# Designing an antibody Fv against CopZ

The binder covers one face of a helix, the loop after it and a neighboring strand on CopZ, a copper chaperone from Alkalibaculum.

Target sequence: MKKTRLCIDGIVDKETQDRVIHQLYNMNGIREAQLSSDKQAIEVIYDEKTSSEEINNHLQNNGYKIFK

Starting Fv: VH: EVQLVESGGGLVQPGGSLRLSCAASGFDIEEFPMHWVRQAPGKGLEWVASIDPDEGDTYYADSVKGRFTISADTSKNTAYLQMNSLRAEDTAVYYCARLVQGVTSLYGFAYWGQGTLVTVSS VL: DIQMTQSPSSLSASVGDRVTITCRASQSISDDLAWYQQKPGKAPKLLIYSASYLFSGVPSRFSGSRSGTDFTLTISSLQPEDFATYYCQQLYTSLFTFGQGTKVEIK

Modelled complex:
Amino acid sequence: MKKTRLCIDGIVDKETQDRVIHQLYNMNGIREAQLSSDKQAIEVIYDEKTSSEEINNHLQNNGYKIFK
Amino acid sequence: EVQLVESGGGLVQPGGSLRLSCAASGFDIEEFPMHWVRQAPGKGLEWVASIDPDEGDTYYADSVKGRFTISADTSKNTAYLQMNSLRAEDTAVYYCARLVQGVTSLYGFAYWGQGTLVTVSS
Amino acid sequence: DIQMTQSPSSLSASVGDRVTITCRASQSISDDLAWYQQKPGKAPKLLIYSASYLFSGVPSRFSGSRSGTDFTLTISSLQPEDFATYYCQQLYTSLFTFGQGTKVEIK
């Protein structure tokens, strides 16, 4: 199991944050996606069926801008 | 990796007591509510108890209220279910479980232990 | 207490069949409903959360829907690995209530 932290530009409201979490669970290999305790990022636990690069690409392909 | 391992099940007479343990790894139980769910042989799932790390709030199903106590020891990263005044209908496999959640709602139990069998019989 | 009434209690079906299982809540629970699959001797697996969203890795033949307090799990084309018992669960209150289960068996 690996972890990544996703800082997503322009996401400030709870409904949009929920939508990102739903989008992540649409991928194979996602074990858990959760808003961080500081509410600055979404933390993702994933297995070998995906990668941090594939996660970033999936979100960008669906209109989310990932920085860092 | 998130793992939950239950222990402490066994055979006990009616009116007796048992203490179940749920050893957690891969996360800190002080950050996530912990839950017990049971399943009687050949029967469905029944939520039993929860402990919320915020202020230590506890919740119980009516069927166990007053007899069961859920607790947590953060130094051991372990949740417990103290079962007193046991009855035959408490016979079940007891699972420890943890939720996954969204920002505005709870989603469901994505992490489960293997279960530990409690048999209450004369 | 919120009661979750699941139907049918069991059904027999063939590979390739469309299977529909329903769950009714005794009061409004918004979309706070999960569906689980359980095979004998195993812990349950989360299939669907928030009434209609597939959990990661769940095949697209599974779907969930809501109409008021009535919730439906559908398997569009039953596969051999789908013979199992299915449970709904409300997560609207802290007293998480399960339906009684639906056993899906080979015809």

Every structure and binding change described here is a computer prediction, not an observation. Numbering runs sequentially along each chain. Residues marked VH or VL belong to the binder, and all others to the target. Each round is compared with the template, the best design so far.

## Contacts across the helix, loop and strand

Round 1. Does VH p.Tyr107His/VL p.Ser52Asp/VL p.Phe55Lys tend to improve or spoil predicted binding?

Result: It spoils it badly, leaving no reliable pose. In the template, VH Tyr107 lies against Ile21, His22 and Tyr25, VL Phe55 also meets Tyr25, and VL Ser52 has no steady partner. More polar side chains may suit this largely hydrophobic patch poorly, but no single replacement can be blamed.

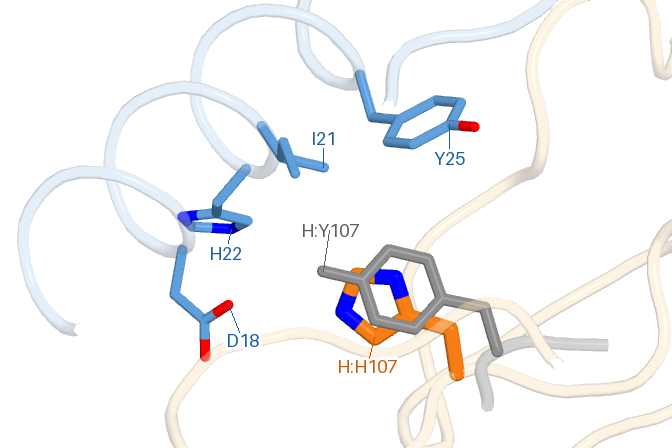
VH p.Tyr107His near Asp18, Ile21, His22 and Tyr25, with the old side chain gray, the new one orange and target residues blue. The close-ups each come from a single predicted structure, whose polar contacts are dashed; some don't hold up in repeat predictions, and the text doesn't count them.

Round 2. Does VH p.Arg98Tyr compromise predicted recognition of CopZ?

Result: Yes, severely, and the binder's placement becomes uncertain. VH Arg98 forms the interface's only salt bridge, with Glu32. Neutral tyrosine cannot supply that charge, which probably explains the loss.

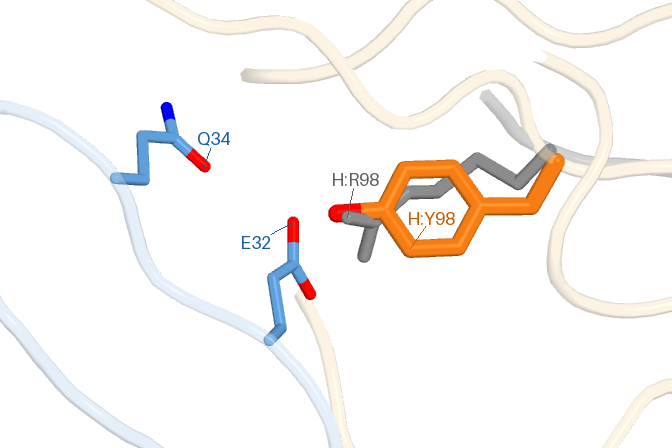
VH p.Arg98Tyr laid onto the template's pose, near Glu32 and Gln34.

Round 3. Assume VL p.Ser56Ile is introduced. Is binding predicted to drop?

Result: Yes, steeply, with no trustworthy pose. VL Ser56 nestles against Tyr25 and Ile30 and hydrogen-bonds to the backbone of Met27, Gly29 and Ile30. Isoleucine has no hydroxyl and is probably too bulky for this loop.

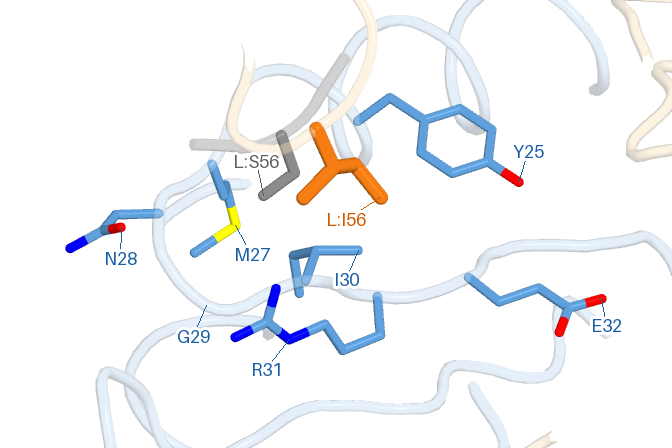
VL p.Ser56Ile beside Tyr25 and the stretch from Met27 to Glu32.

Round 4. Does VH p.Thr104Leu enhance modelled binding?

Result: No, it reduces it, and the pose is unresolved. VH Thr104 touches Lys14 and hydrogen-bonds to Asp18. A larger, purely hydrophobic side chain may fit poorly between these charged residues.

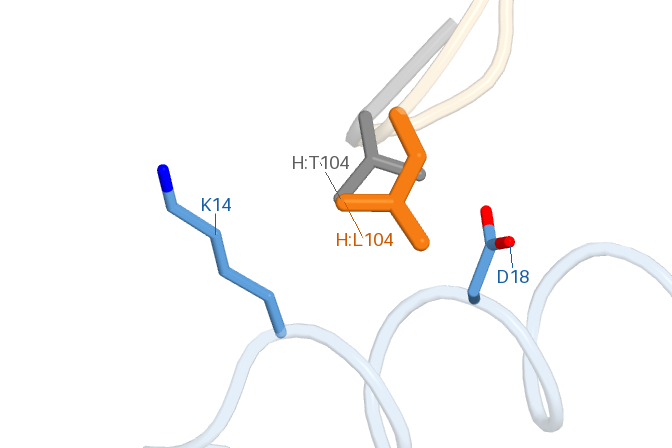
VH p.Thr104Leu near Lys14 and Asp18.

Round 5. Is VL p.Leu54Pro expected to improve or spoil binding?

Result: It is predicted to improve it, and this variant becomes the template. Both leucine and proline only graze Tyr25, so the contacts do not explain the gain. Proline restricts backbone motion and might steady CDR-L2, whose neighboring residues grip the target.

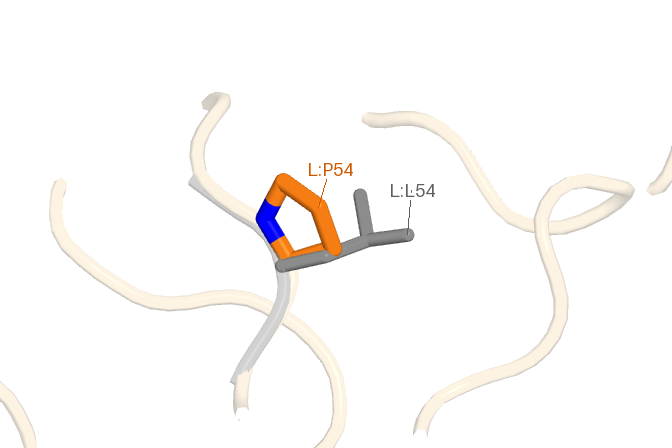
VL p.Leu54Pro, with no target residue close enough to be drawn.

## Aromatic residues near the target's strand

Round 6. Does VL p.Phe55Tyr compromise modelled recognition?

Result: Yes, recognition weakens, so the template stays. The ring still rests on Tyr25 and gains a hydrogen bond to the Arg31 backbone, while VH Tyr111 picks up contact with Arg31. These additions do not account for the decline, and they show that more contacts need not mean a better design.

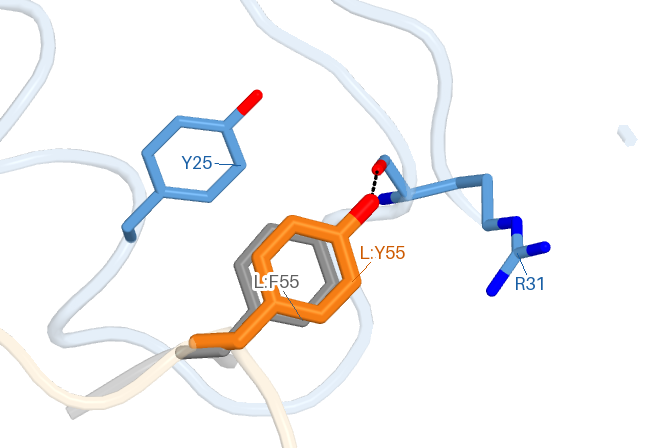
VL p.Phe55Tyr with Tyr25 and Arg31.

Round 7. Suppose VH p.Tyr111Arg is made. Is binding predicted to fall?

Result: Yes, sharply, and no dependable pose emerges. VH Tyr111 lies against Glu32 and hydrogen-bonds to it. Arginine could in principle pair with that glutamate, but it removes the ring and may be repelled by the target's Arg31 or by VH Arg98.

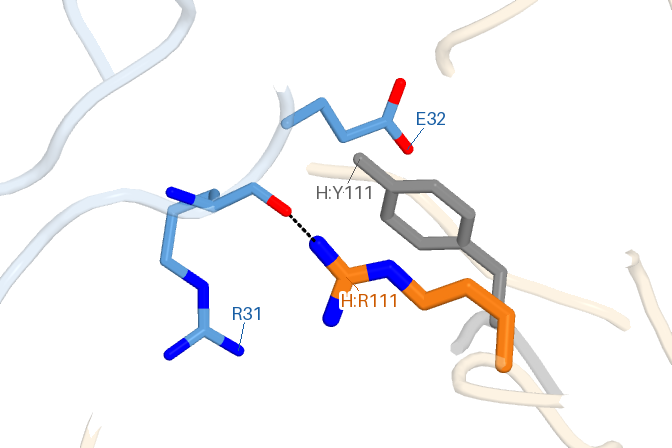
VH p.Tyr111Arg near Arg31 and Glu32.

Round 8. Does VH p.Tyr111Phe enhance predicted binding?

Result: Yes, it does, and the replacement joins the template. Phenylalanine keeps the packing against Glu32 but gives up the hydrogen bond, and elsewhere VH Tyr107 gains one to Asp18. Taken with round 7, this suggests that position 111 needs the ring more than the hydroxyl.

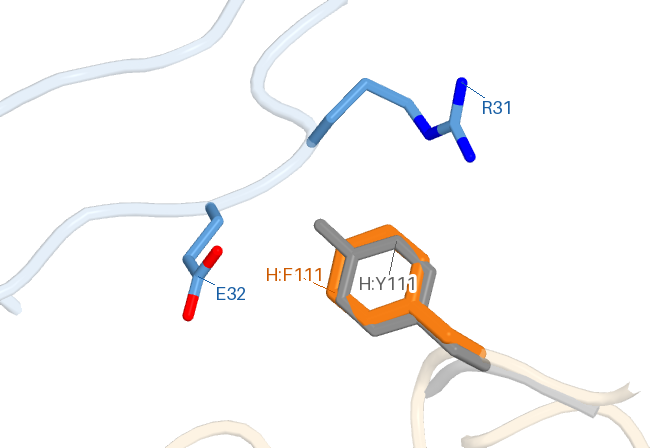
VH p.Tyr111Phe near Arg31 and Glu32.

## CDR-H3 and the light chain along the helix

Round 9. Does VH p.Tyr107Asp/VL p.Tyr49Leu/VL p.Phe55Asp tend to help or harm predicted binding?

Result: It harms it greatly, and the complex cannot be modelled with confidence. All three original rings touch Tyr25, while VH Tyr107 hydrogen-bonds to Asp18 and VL Tyr49 to His22. Stripping this aromatic cluster and placing a negative charge near Asp18 are plausible causes, though their effects cannot be separated.

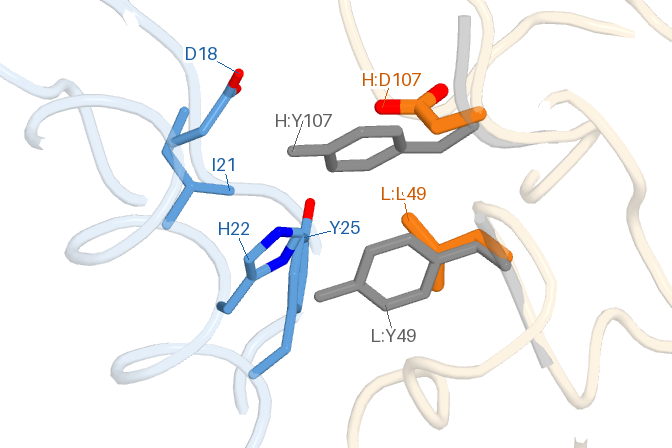
VH p.Tyr107Asp and VL p.Tyr49Leu laid onto the template's pose, near Asp18, Ile21, His22 and Tyr25.

Round 10. Is VH p.Gln101Met/p.Val103Ile/p.Tyr107Phe expected to compromise recognition?

Result: Yes, predicted recognition declines. VH Met101, like the glutamine, is peripheral. VH Ile103 keeps valine's packing and reaches Ile21, and VL Ser56 gains a backbone hydrogen bond with Tyr25. However, VH positions 103, 104 and 107 all lose their hydrogen bonds to Asp18, and VH Thr104 leaves Lys14. Those losses probably outweigh the gains, although no replacement is tested alone.

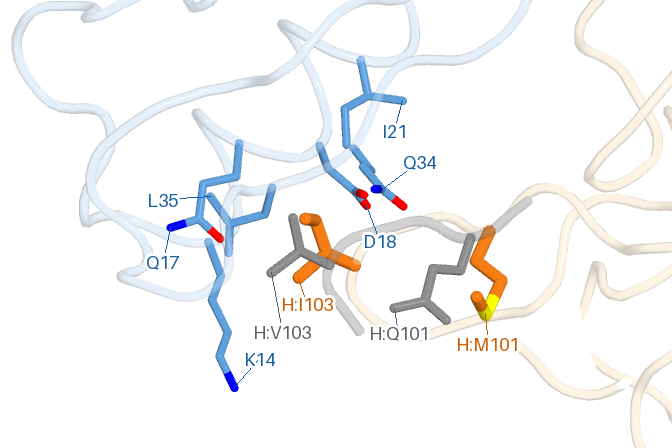
VH p.Val103Ile and p.Gln101Met with Lys14, Gln17, Asp18, Ile21, Gln34 and Leu35.

Round 11. Assume VH p.Gly102Ser is introduced. Is binding predicted to drop?

Result: Yes, by a wide margin, with no settled pose. VH Gly102 only brushes Asp18 and Ile21, so lost contacts are an unlikely explanation. CDR-H3 may need a backbone shape that glycine adopts easily, or may lack room for a side chain.

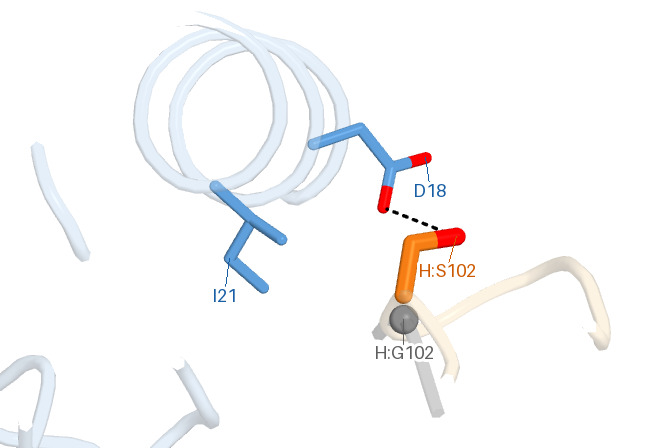
VH p.Gly102Ser near Asp18 and Ile21.

Round 12. Does VH p.Val100Ile/VL p.Phe55Tyr/VL p.Leu95Pro enhance computed binding?

Result: Yes, and all three replacements enter the template. VH Ile100 keeps valine's contact with Glu32 and extends to Tyr25. VL Tyr55 again rests on Tyr25 and bonds to the Arg31 backbone, while VL position 95 has no steady target contact before or after. The extra hydrophobic packing may help, but credit belongs to the combination, especially as VL Tyr55 alone was unfavorable in an earlier template.

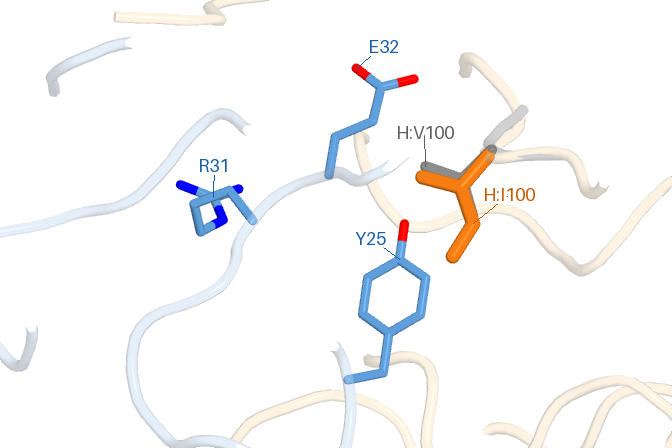
VH p.Val100Ile with Tyr25, Arg31 and Glu32.

Round 13. Does VH p.Phe32Trp/p.Val103Ser/p.Tyr107Ala tend to improve or spoil modelled binding?

Result: It spoils it heavily, and no convincing pose is found. In the template, VH Phe32 meets Gln34, VH Val103 sits among Lys14, Gln17, Asp18 and Leu35, and VH Tyr107 spans the helix face. Shrinking the latter two probably removes much packing, though the larger tryptophan could also contribute.

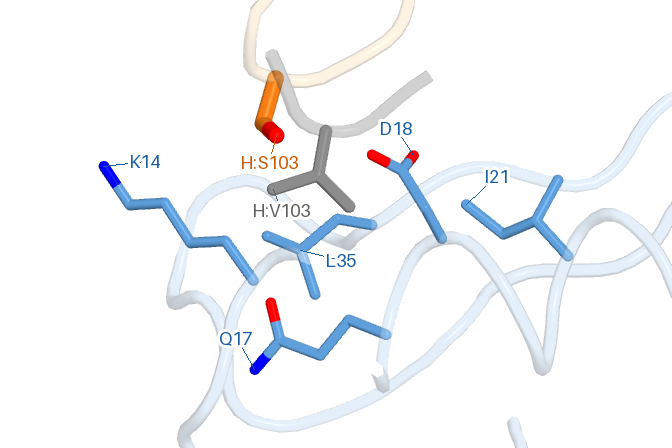
VH p.Val103Ser laid onto the template's pose, near Lys14, Gln17, Asp18, Ile21 and Leu35.

Round 14. Does VH p.Val103Tyr compromise predicted recognition?

Result: Yes, severely. Tyrosine still touches Lys14, Gln17 and Leu35 and keeps the backbone hydrogen bond to Asp18. It loses valine's packing on Asp18, however, and VH Tyr107 parts from Tyr25. The ring may be too large, shifting CDR-H3 along the helix.

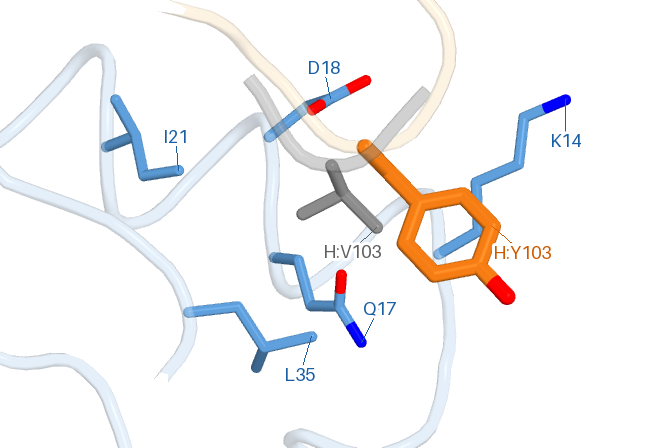
VH p.Val103Tyr with Lys14, Gln17, Asp18, Ile21 and Leu35.

Round 15. Suppose VL p.Tyr53Asn is made. Is binding predicted to fall?

Result: Yes, a long way. Asparagine still touches His22, but VH Val103 loses Leu35, VH Thr104 loses Lys14, and VH Tyr107 loses its hydrogen bond to Asp18. The broad ring against His22 may help hold the whole Fv in position.

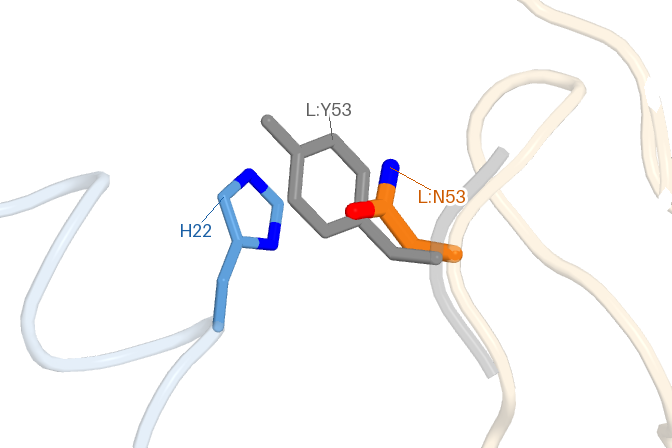
VL p.Tyr53Asn beside His22.

## What the predictions favor

The best design comes from round 12 and carries VH p.Val100Ile/p.Tyr111Phe and VL p.Leu54Pro/p.Phe55Tyr/p.Leu95Pro. It is predicted to bind far better than the starting Fv, with a confidently modelled interface.

Final Fv: VH: EVQLVESGGGLVQPGGSLRLSCAASGFDIEEFPMHWVRQAPGKGLEWVASIDPDEGDTYYADSVKGRFTISADTSKNTAYLQMNSLRAEDTAVYYCARLIQGVTSLYGFAFWGQGTLVTVSS VL: DIQMTQSPSSLSASVGDRVTITCRASQSISDDLAWYQQKPGKAPKLLIYSASYPYSGVPSRFSGSRSGTDFTLTISSLQPEDFATYYCQQLYTSPFTFGQGTKVEIK

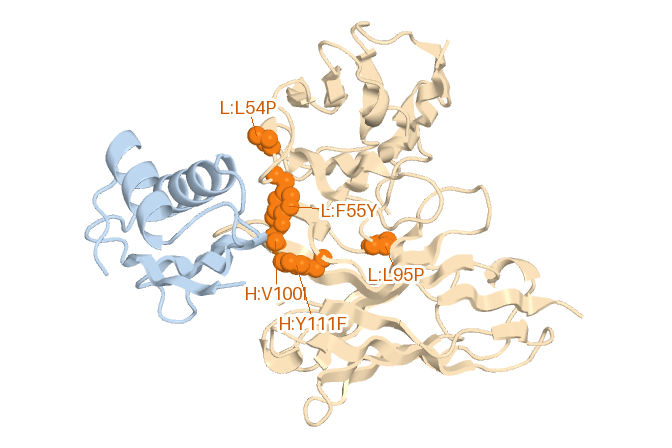
The whole final complex, with CopZ pale blue, the binder pale orange and side chains that differ from the start as orange spheres.

On the target's helix, the predictions favor aromatic rings around Ile21, His22 and Tyr25, supplied by VH Tyr107 and VL Tyr49, Tyr53 and Tyr55. Of these, only VL position 53 is tested by removing the ring alone. Near Lys14 and Asp18 they favor compact VH Gly102, Val103 and Thr104, with hydrogen bonds to Asp18 from the VH Val103 backbone and from VH Tyr107.

The target's loop suits small, polar VL Ser56. Glu32 on the strand suits a positive partner, VH Arg98, alongside hydrophobic VH Phe111 and Ile100, the latter supported only in combination. Proline at VL 54 is favored despite making almost no contact.

The predictions argue against removing the salt bridge, adding bulk at VH 102 to 104 or VL 56, and trading interface rings for small or charged side chains.